Side-chain substitutions in a minibinder against a Pirellulaceae protein

The site posed a problem of mixed chemistry: a loop rich in proline and methionine lay beside a more polar patch of hydroxyls, charges and backbone groups, and one small binder had to complement both. The target was a Pirellulaceae signal peptide and transmembrane protein, possibly just one domain of it.

Target sequence: MSQASRAFQNSQGGPTLRSVPVSTQNTETPPYASALPAEMPPMMFQLRLNDGRWLSYSYSDVREIESRDAGQIKLTVFAASRTLITIEGRNLRELATLFGMASVRWLEEADPRGRRRPESSAEIMKINVETAQAA

Starting binder, 82 residues: DPESYLDPETARYMREFFRNLKTAAARNRENARRLKERFGQWMESVLGDNPDLLRRINEALDALVRGEDSEETEREFDAILQ

Folding the sequences together gives this model.
């Protein structure tokens, strides 16, 4: 992933050239935001669903964080109702780590009509929210 | 008052965090410990040059996570945040 994407836009770009530190993957913004260690930790995180809803949950209500592989994260949240949040996609290990550090500010479900991200990028394809009262 | 190094916005955030940590500790102590650890990382970046203050804060938060008397812990936070 690292050196293959360097400088091809510049008309040079043989793979034998020395890698540049800036690549197209470094300009790709992930579909989530997080607090840096020196920043004030967020107390809540926000799910931005592709149907236009934004749902906020408190880290103080999170009971369990389960990451199955780089493609799935499950959060069990015990607020007023038991809530299971299932996040599915690709390349989500960093996101799972950030949840474990209570550092995620928000995450955004991909628009199904939107452009696919590069294969090495994090992508959130589906966010499912189930509450005890959900039908 | 050697403990008055926090600006009002930071002090307000810490009071709110204290309240959220109480809620987390009442529901799941492992989650509370995780939150305290993350808060501690931030505190080290903000108060790294005041180790006595950092220690007092960490001790108060540890007591809270252990389920000790929250009134005594709250008084300690009030003293720290003044």

All structures and effects came from computed assessments of the interface, not from experiment. Each variant was compared with the parent, the best design up to that point. Substituted residues always belonged to the binder, whose first two helices faced the site.

1. Ala24 to Thr in helix 1 was paired with Phe39 to Met in helix 2. The alanine had rested against target Ser60, while the phenylalanine grazed target Pro41. The modelled interface deteriorated sharply, and no reliable binding arrangement emerged. Branched threonine may have been crowded, or the aromatic ring missed, but the pair could not be separated.

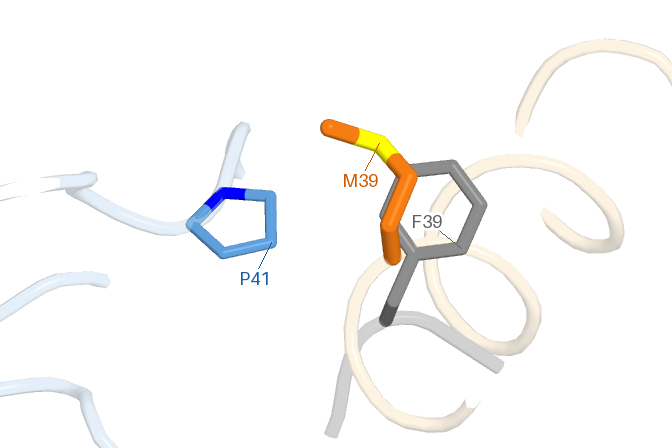
Phe39 to Met near target Pro41, with the old side chain gray, the new one orange and target residues blue. The close-ups each come from a single predicted structure, whose polar contacts are dashed; a bond that most other predictions lack is treated as absent in the text.

2. Glu16 to Arg accompanied Leu35 to Glu. In the parent, Glu16 lay against target Met43, and Leu35, in helix 2, against target Tyr59. A large deterioration followed, leaving the modelled placement uncertain. Putting a carboxylate into a hydrophobic contact was a plausible cost, although the charge reversal at position 16 could also have contributed.

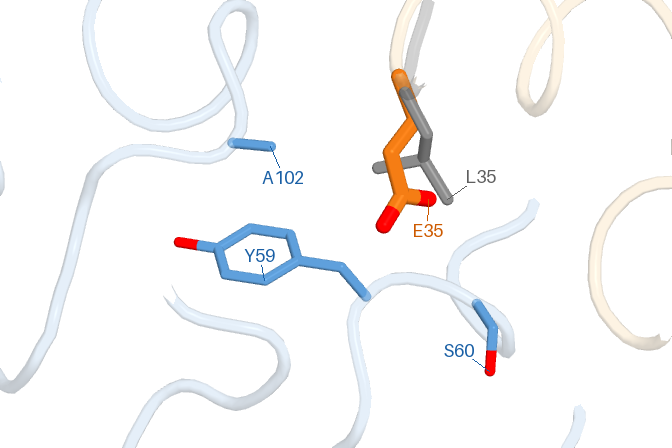
Leu35 to Glu, with the variant laid onto the earlier pose, beside target Tyr59, Ser60 and Ala102.

3. Tyr13 to Ala was combined with Arg34 to Leu. The tyrosine had covered target Met40, Pro41 and Met43 and hydrogen-bonded to the Pro41 backbone; the arginine had leaned on target Gly100. The modelled interface deteriorated, and the binder could not be placed with confidence. Alanine could supply neither the ring nor the hydroxyl, though the leucine's share remained unknown.

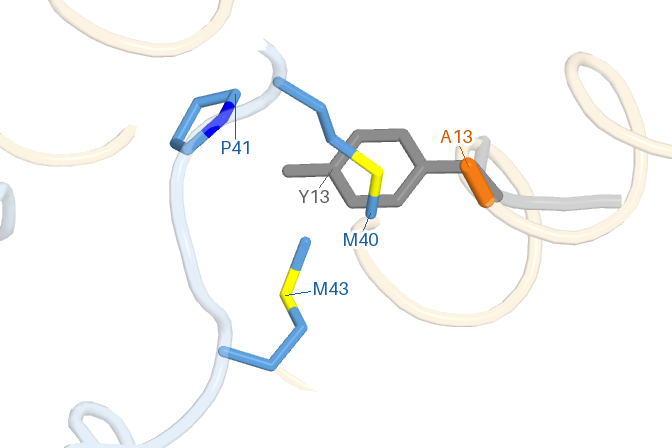
Tyr13 to Ala beside target Met40, Pro41 and Met43.

4. Glu16 to Ala and Arg27 to His altered helix 1. Glu16 had touched target Met43, while Arg27 formed a salt bridge with target Asp61 and a hydrogen bond to the target's Phe78 backbone. The modelled interface held about level, and the parent was retained. Ala16 still met Met43, but His27 only brushed target Ser60. Unless the substitutions offset each other, the salt bridge was dispensable here.

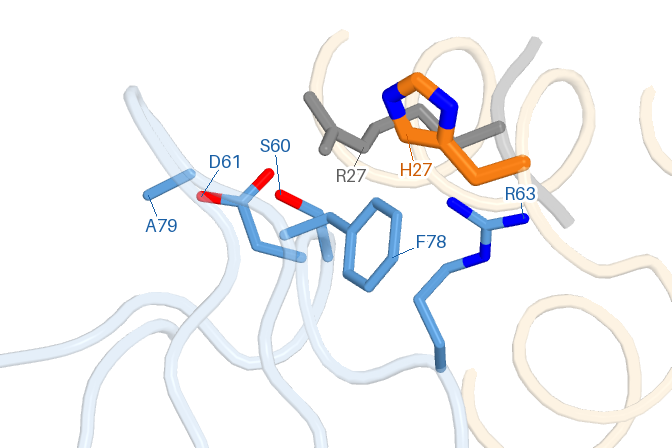
Arg27 to His among target Ser60, Asp61, Arg63, Phe78 and Ala79.

5. Asn20 to His replaced a helix 1 residue that scarcely reached target Met43 and Ser60. The modelled interface improved greatly, and this variant became the parent. His20 nestled against both residues and target Tyr59. Its flat, partly polar ring probably filled space between the hydrophobic loop and the polar patch.

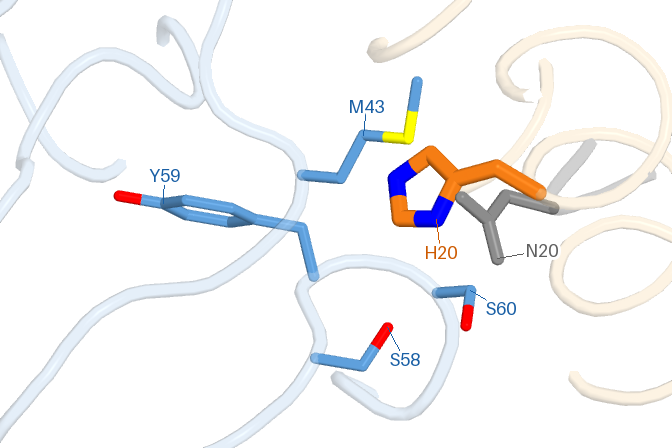
Asn20 to His beside target Met43, Ser58, Tyr59 and Ser60.

6. Met14 to Leu changed a helix 1 position without any persistent target contact. Deterioration of the modelled interface resulted. Leucine made no lasting contact either, so the contacts offered no explanation; an effect on the binder's own packing was possible.

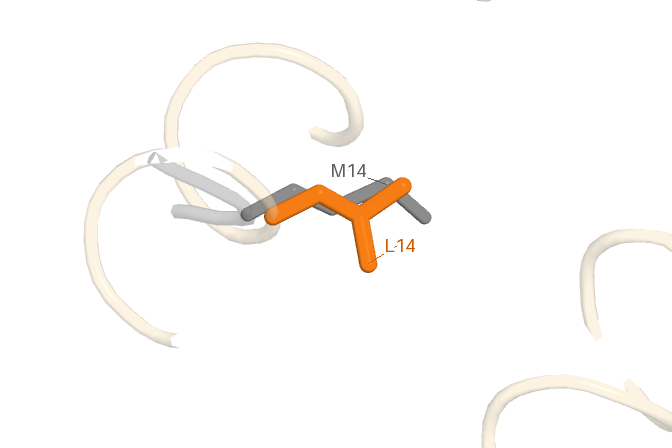
Met14 to Leu, with no target residue close enough to draw.

7. Thr23 to Tyr enlarged a helix 1 side chain that sat against target Ser60. The modelled interface deteriorated. Tyrosine only skimmed Ser60 and target Asp61, suggesting that its ring could not settle where the compact threonine had fitted.

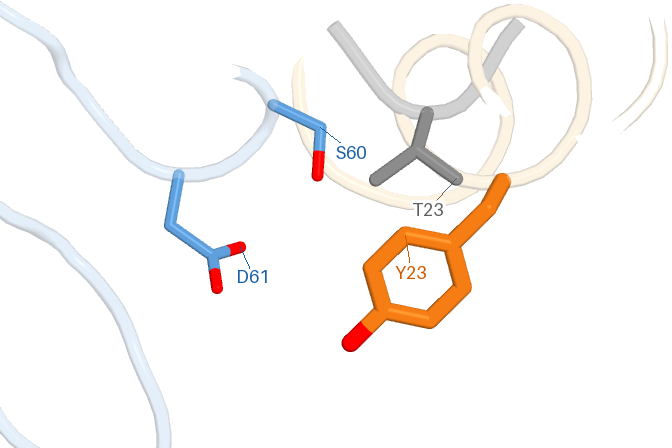
Thr23 to Tyr near target Ser60 and Asp61.

8. Arg27 to Met removed the charge that paired with target Asp61. This brought a severe deterioration in the modelled interface. Met27 lay against target Phe78 instead. Since histidine had given up the salt bridge without evident cost in variant 4, a long nonpolar chain beside charged groups may have been the additional problem.

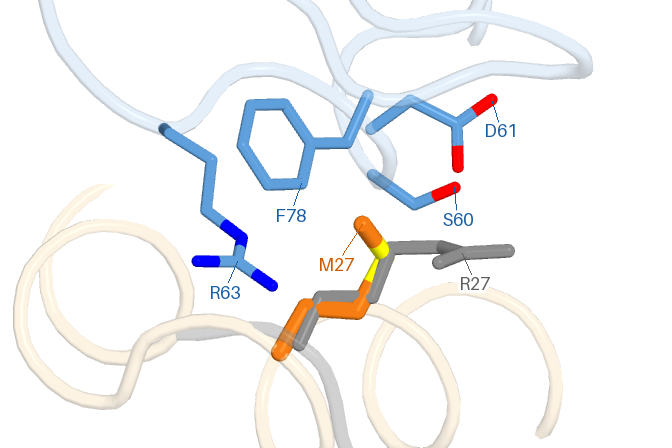
Arg27 to Met among target Ser60, Asp61, Arg63 and Phe78.

9. Asn31 to His and Phe39 to Tyr both fell in helix 2. Asn31 had hydrogen-bonded to the target backbone at Tyr59 and Val62 and contacted Val62; Phe39 had grazed target Pro41. The modelled interface deteriorated markedly. His31 still touched Val62 but kept only the Tyr59 bond, while Tyr39 remained peripheral. A ring probably could not reproduce the amide's two-point geometry, although neither substitution was tested alone.

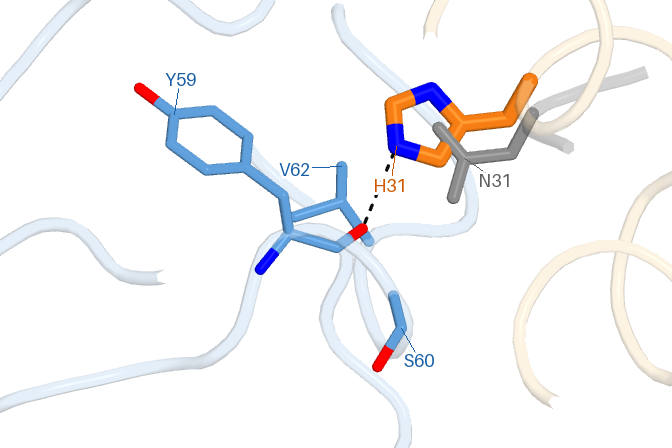
Asn31 to His beside target Tyr59, Ser60 and Val62.

10. Arg27 to Glu reversed the charge of the binder's salt-bridge partner for target Asp61. Here the modelled interface deteriorated. Glu27 sat near the like-charged aspartate, and binder Arg38 lost its contact with target Pro41 and its bonds to the target backbone at Leu36 and Pro37. Repulsion may have shifted the binder enough to disturb these distant interactions.

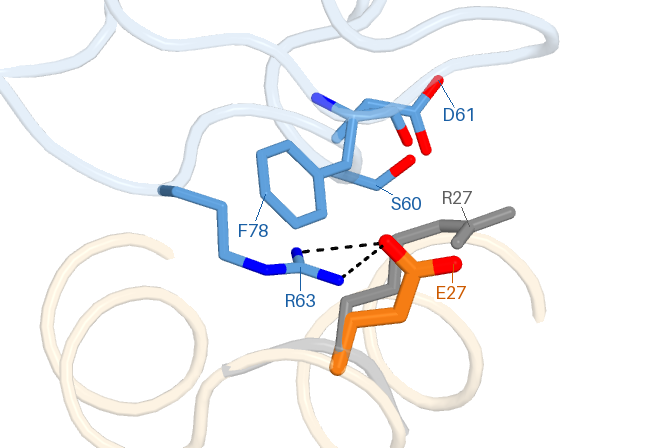
Arg27 to Glu among target Ser60, Asp61, Arg63 and Phe78.

11. Arg38 to Lys kept a positive charge in helix 2. The arginine had hydrogen-bonded to target Ser103 and the target's Leu36 and Pro37 backbone, while lying against target Pro37, Pro41 and Met101. The modelled interface deteriorated steeply. Lysine retained only the Met101 contact, implying that the broad guanidinium group, with its several donors, mattered beyond its charge.

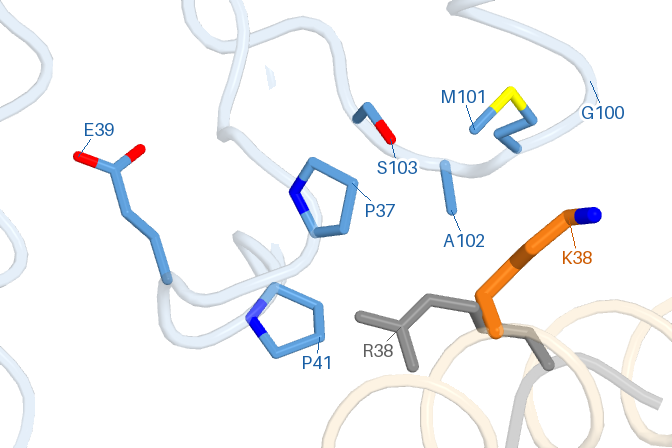
Arg38 to Lys among target Pro37, Glu39, Pro41 and Gly100 to Ser103.

12. Arg27 to Gly came with Asn28 to Ser, where helix 1 ran into the connecting loop. Arg27 had paired with target Asp61, and Asn28 had bonded to the target's Arg63 backbone. The modelled interface improved, and both substitutions were carried forward. Gly27 lightly touched Arg63, and Ser28 brushed Arg63 and target Val62. These sparse contacts did not explain the gain; smaller residues perhaps eased the turn, but neither could be credited individually.

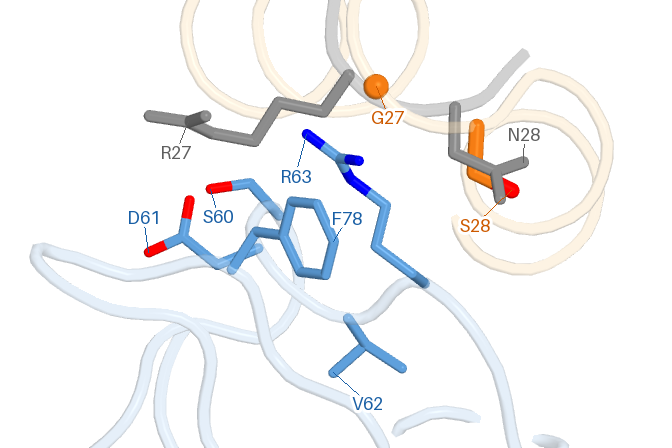
Arg27 to Gly and Asn28 to Ser near target Ser60 to Arg63 and Phe78.

13. Ala24 to Ser was joined by Asn31 to Val. Ala24 had contacted target Ser60, and Asn31 had bridged the target backbone at Tyr59 and Val62. The result was a large deterioration in the modelled interface. Ser24 stayed against Ser60, while Val31 touched Val62 and target Arg63 without hydrogen bonding. Binder His20 left Tyr59 and bonded to target Ser58 and Ser60. Unsatisfied backbone groups were a likely cost, possibly compounded by the serine.

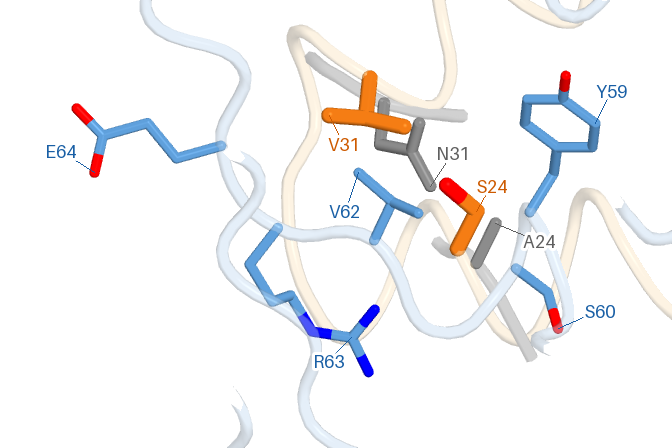
Asn31 to Val and Ala24 to Ser near target Tyr59, Ser60 and Val62 to Glu64.

14. Glu16 to Ala, now on its own, shortened a residue lying against target Met43. The modelled interface was essentially unchanged, and Glu16 was kept. Alanine preserved the contact, so the carboxylate apparently added little.

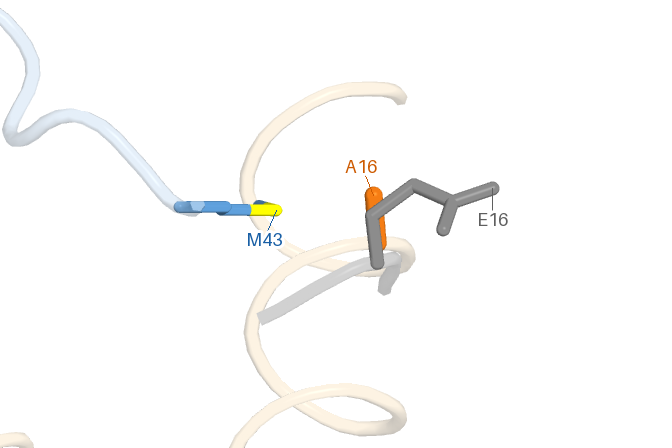
Glu16 to Ala beside target Met43.

15. His20 to Gln exchanged the ring that touched target Met43, Tyr59 and Ser60 for a flexible amide. The modelled interface deteriorated. Gln20 still met Met43 and Ser60 and hydrogen-bonded to target Ser58 and Ser60, but lost Tyr59; binder Arg38 also stopped packing against target Pro37. Ring packing seemed more valuable here than extra hydrogen bonds.

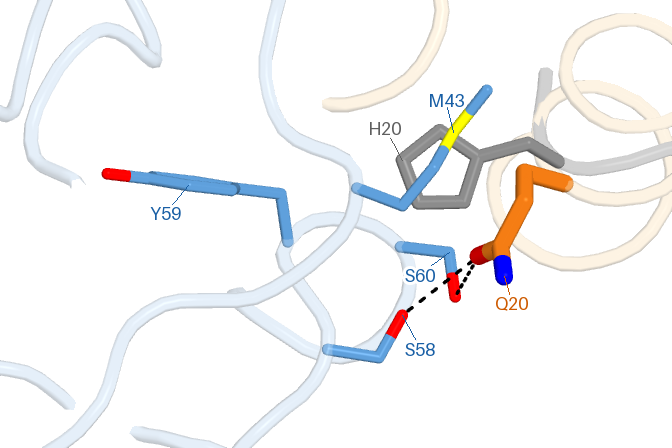
His20 to Gln beside target Met43, Ser58, Tyr59 and Ser60.

16. Thr23 to Ala trimmed a side chain resting on target Ser60. No appreciable change appeared in the modelled interface, and the parent stood. Alanine barely reached Ser60, so that contact seemed minor, and the earlier tyrosine had probably suffered from its bulk.

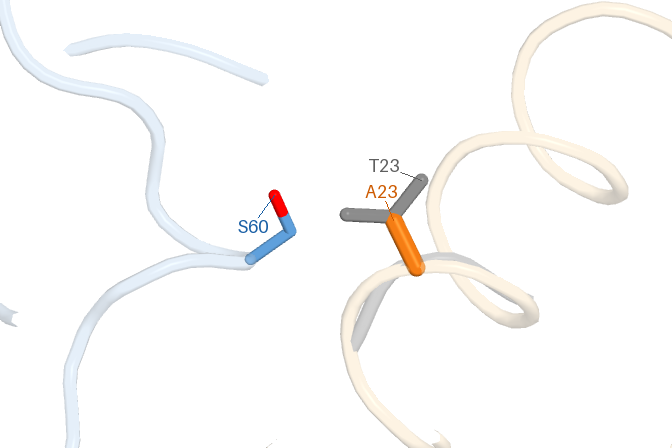
Thr23 to Ala beside target Ser60, with the old binder laid onto the new pose.

17. Ala24 to Ser, alone this time, added a hydroxyl at another contact with target Ser60. The modelled interface deteriorated, though less than in variant 13, which suggested that Val31 had carried its own cost. Ser24 kept the contact but gained no hydrogen bond to the target. An unpaired hydroxyl or weaker helix propensity could have been responsible, and either could also have applied to threonine in variant 1.

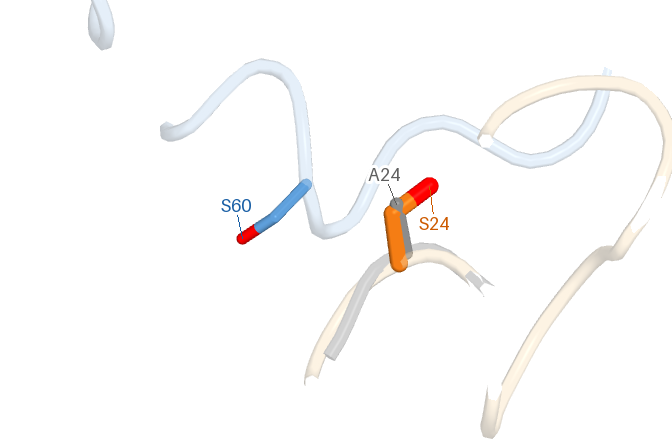
Ala24 to Ser beside target Ser60.

18. Phe17 to Tyr extended a helix 1 ring that had only glanced off target Met43. An improvement in the modelled interface made this the new parent. Tyr17 lay against Met43 and target Pro41, while binder Glu16 lost its Met43 contact. No hydrogen bond to the target appeared for the hydroxyl, so fuller coverage of the loop was the likelier benefit.

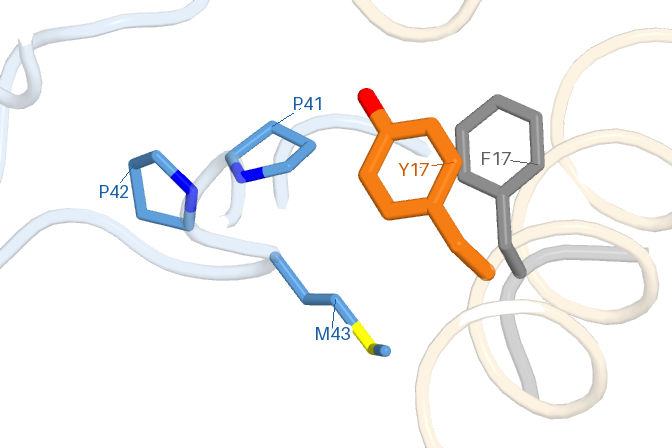
Phe17 to Tyr beside target Pro41, Pro42 and Met43.

Variant 18 was the best design overall, carrying Phe17 to Tyr, Asn20 to His, Arg27 to Gly and Asn28 to Ser. Its interface was confidently predicted and much improved over the start.

Final binder: DPESYLDPETARYMREYFRHLKTAAAGSRENARRLKERFGQWMESVLGDNPDLLRRINEALDALVRGEDSEETEREFDAILQ

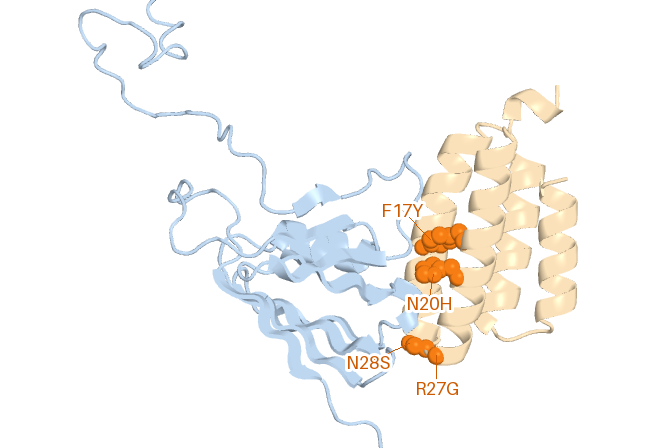
The final complex, with the target pale blue, the binder pale orange and side chains differing from the start as orange spheres.

The predictions favored aromatic cover for the target's Glu39 to Met43 loop, supplied by binder Tyr13, Tyr17 and Trp42, although Trp42 was never varied and Tyr13 only in a pair. They favored a histidine ring at binder position 20, spanning target Met43, Tyr59 and Ser60, with Leu35, likewise varied only in a pair, also against Tyr59. Target backbone groups were best served by the amide of binder Asn31 and the guanidinium of binder Arg38.

Near target Ser60 to Arg63, the models preferred compact binder residues: Ala24, threonine or alanine at 23, and Gly27 together with Ser28. Position 16 tolerated alanine, and the salt bridge to target Asp61 was not essential. The predictions argued against tyrosine at 23, a hydroxyl at 24, methionine or glutamate at 27, glutamine at 20, lysine at 38 and, for reasons the contacts left open, leucine at 14.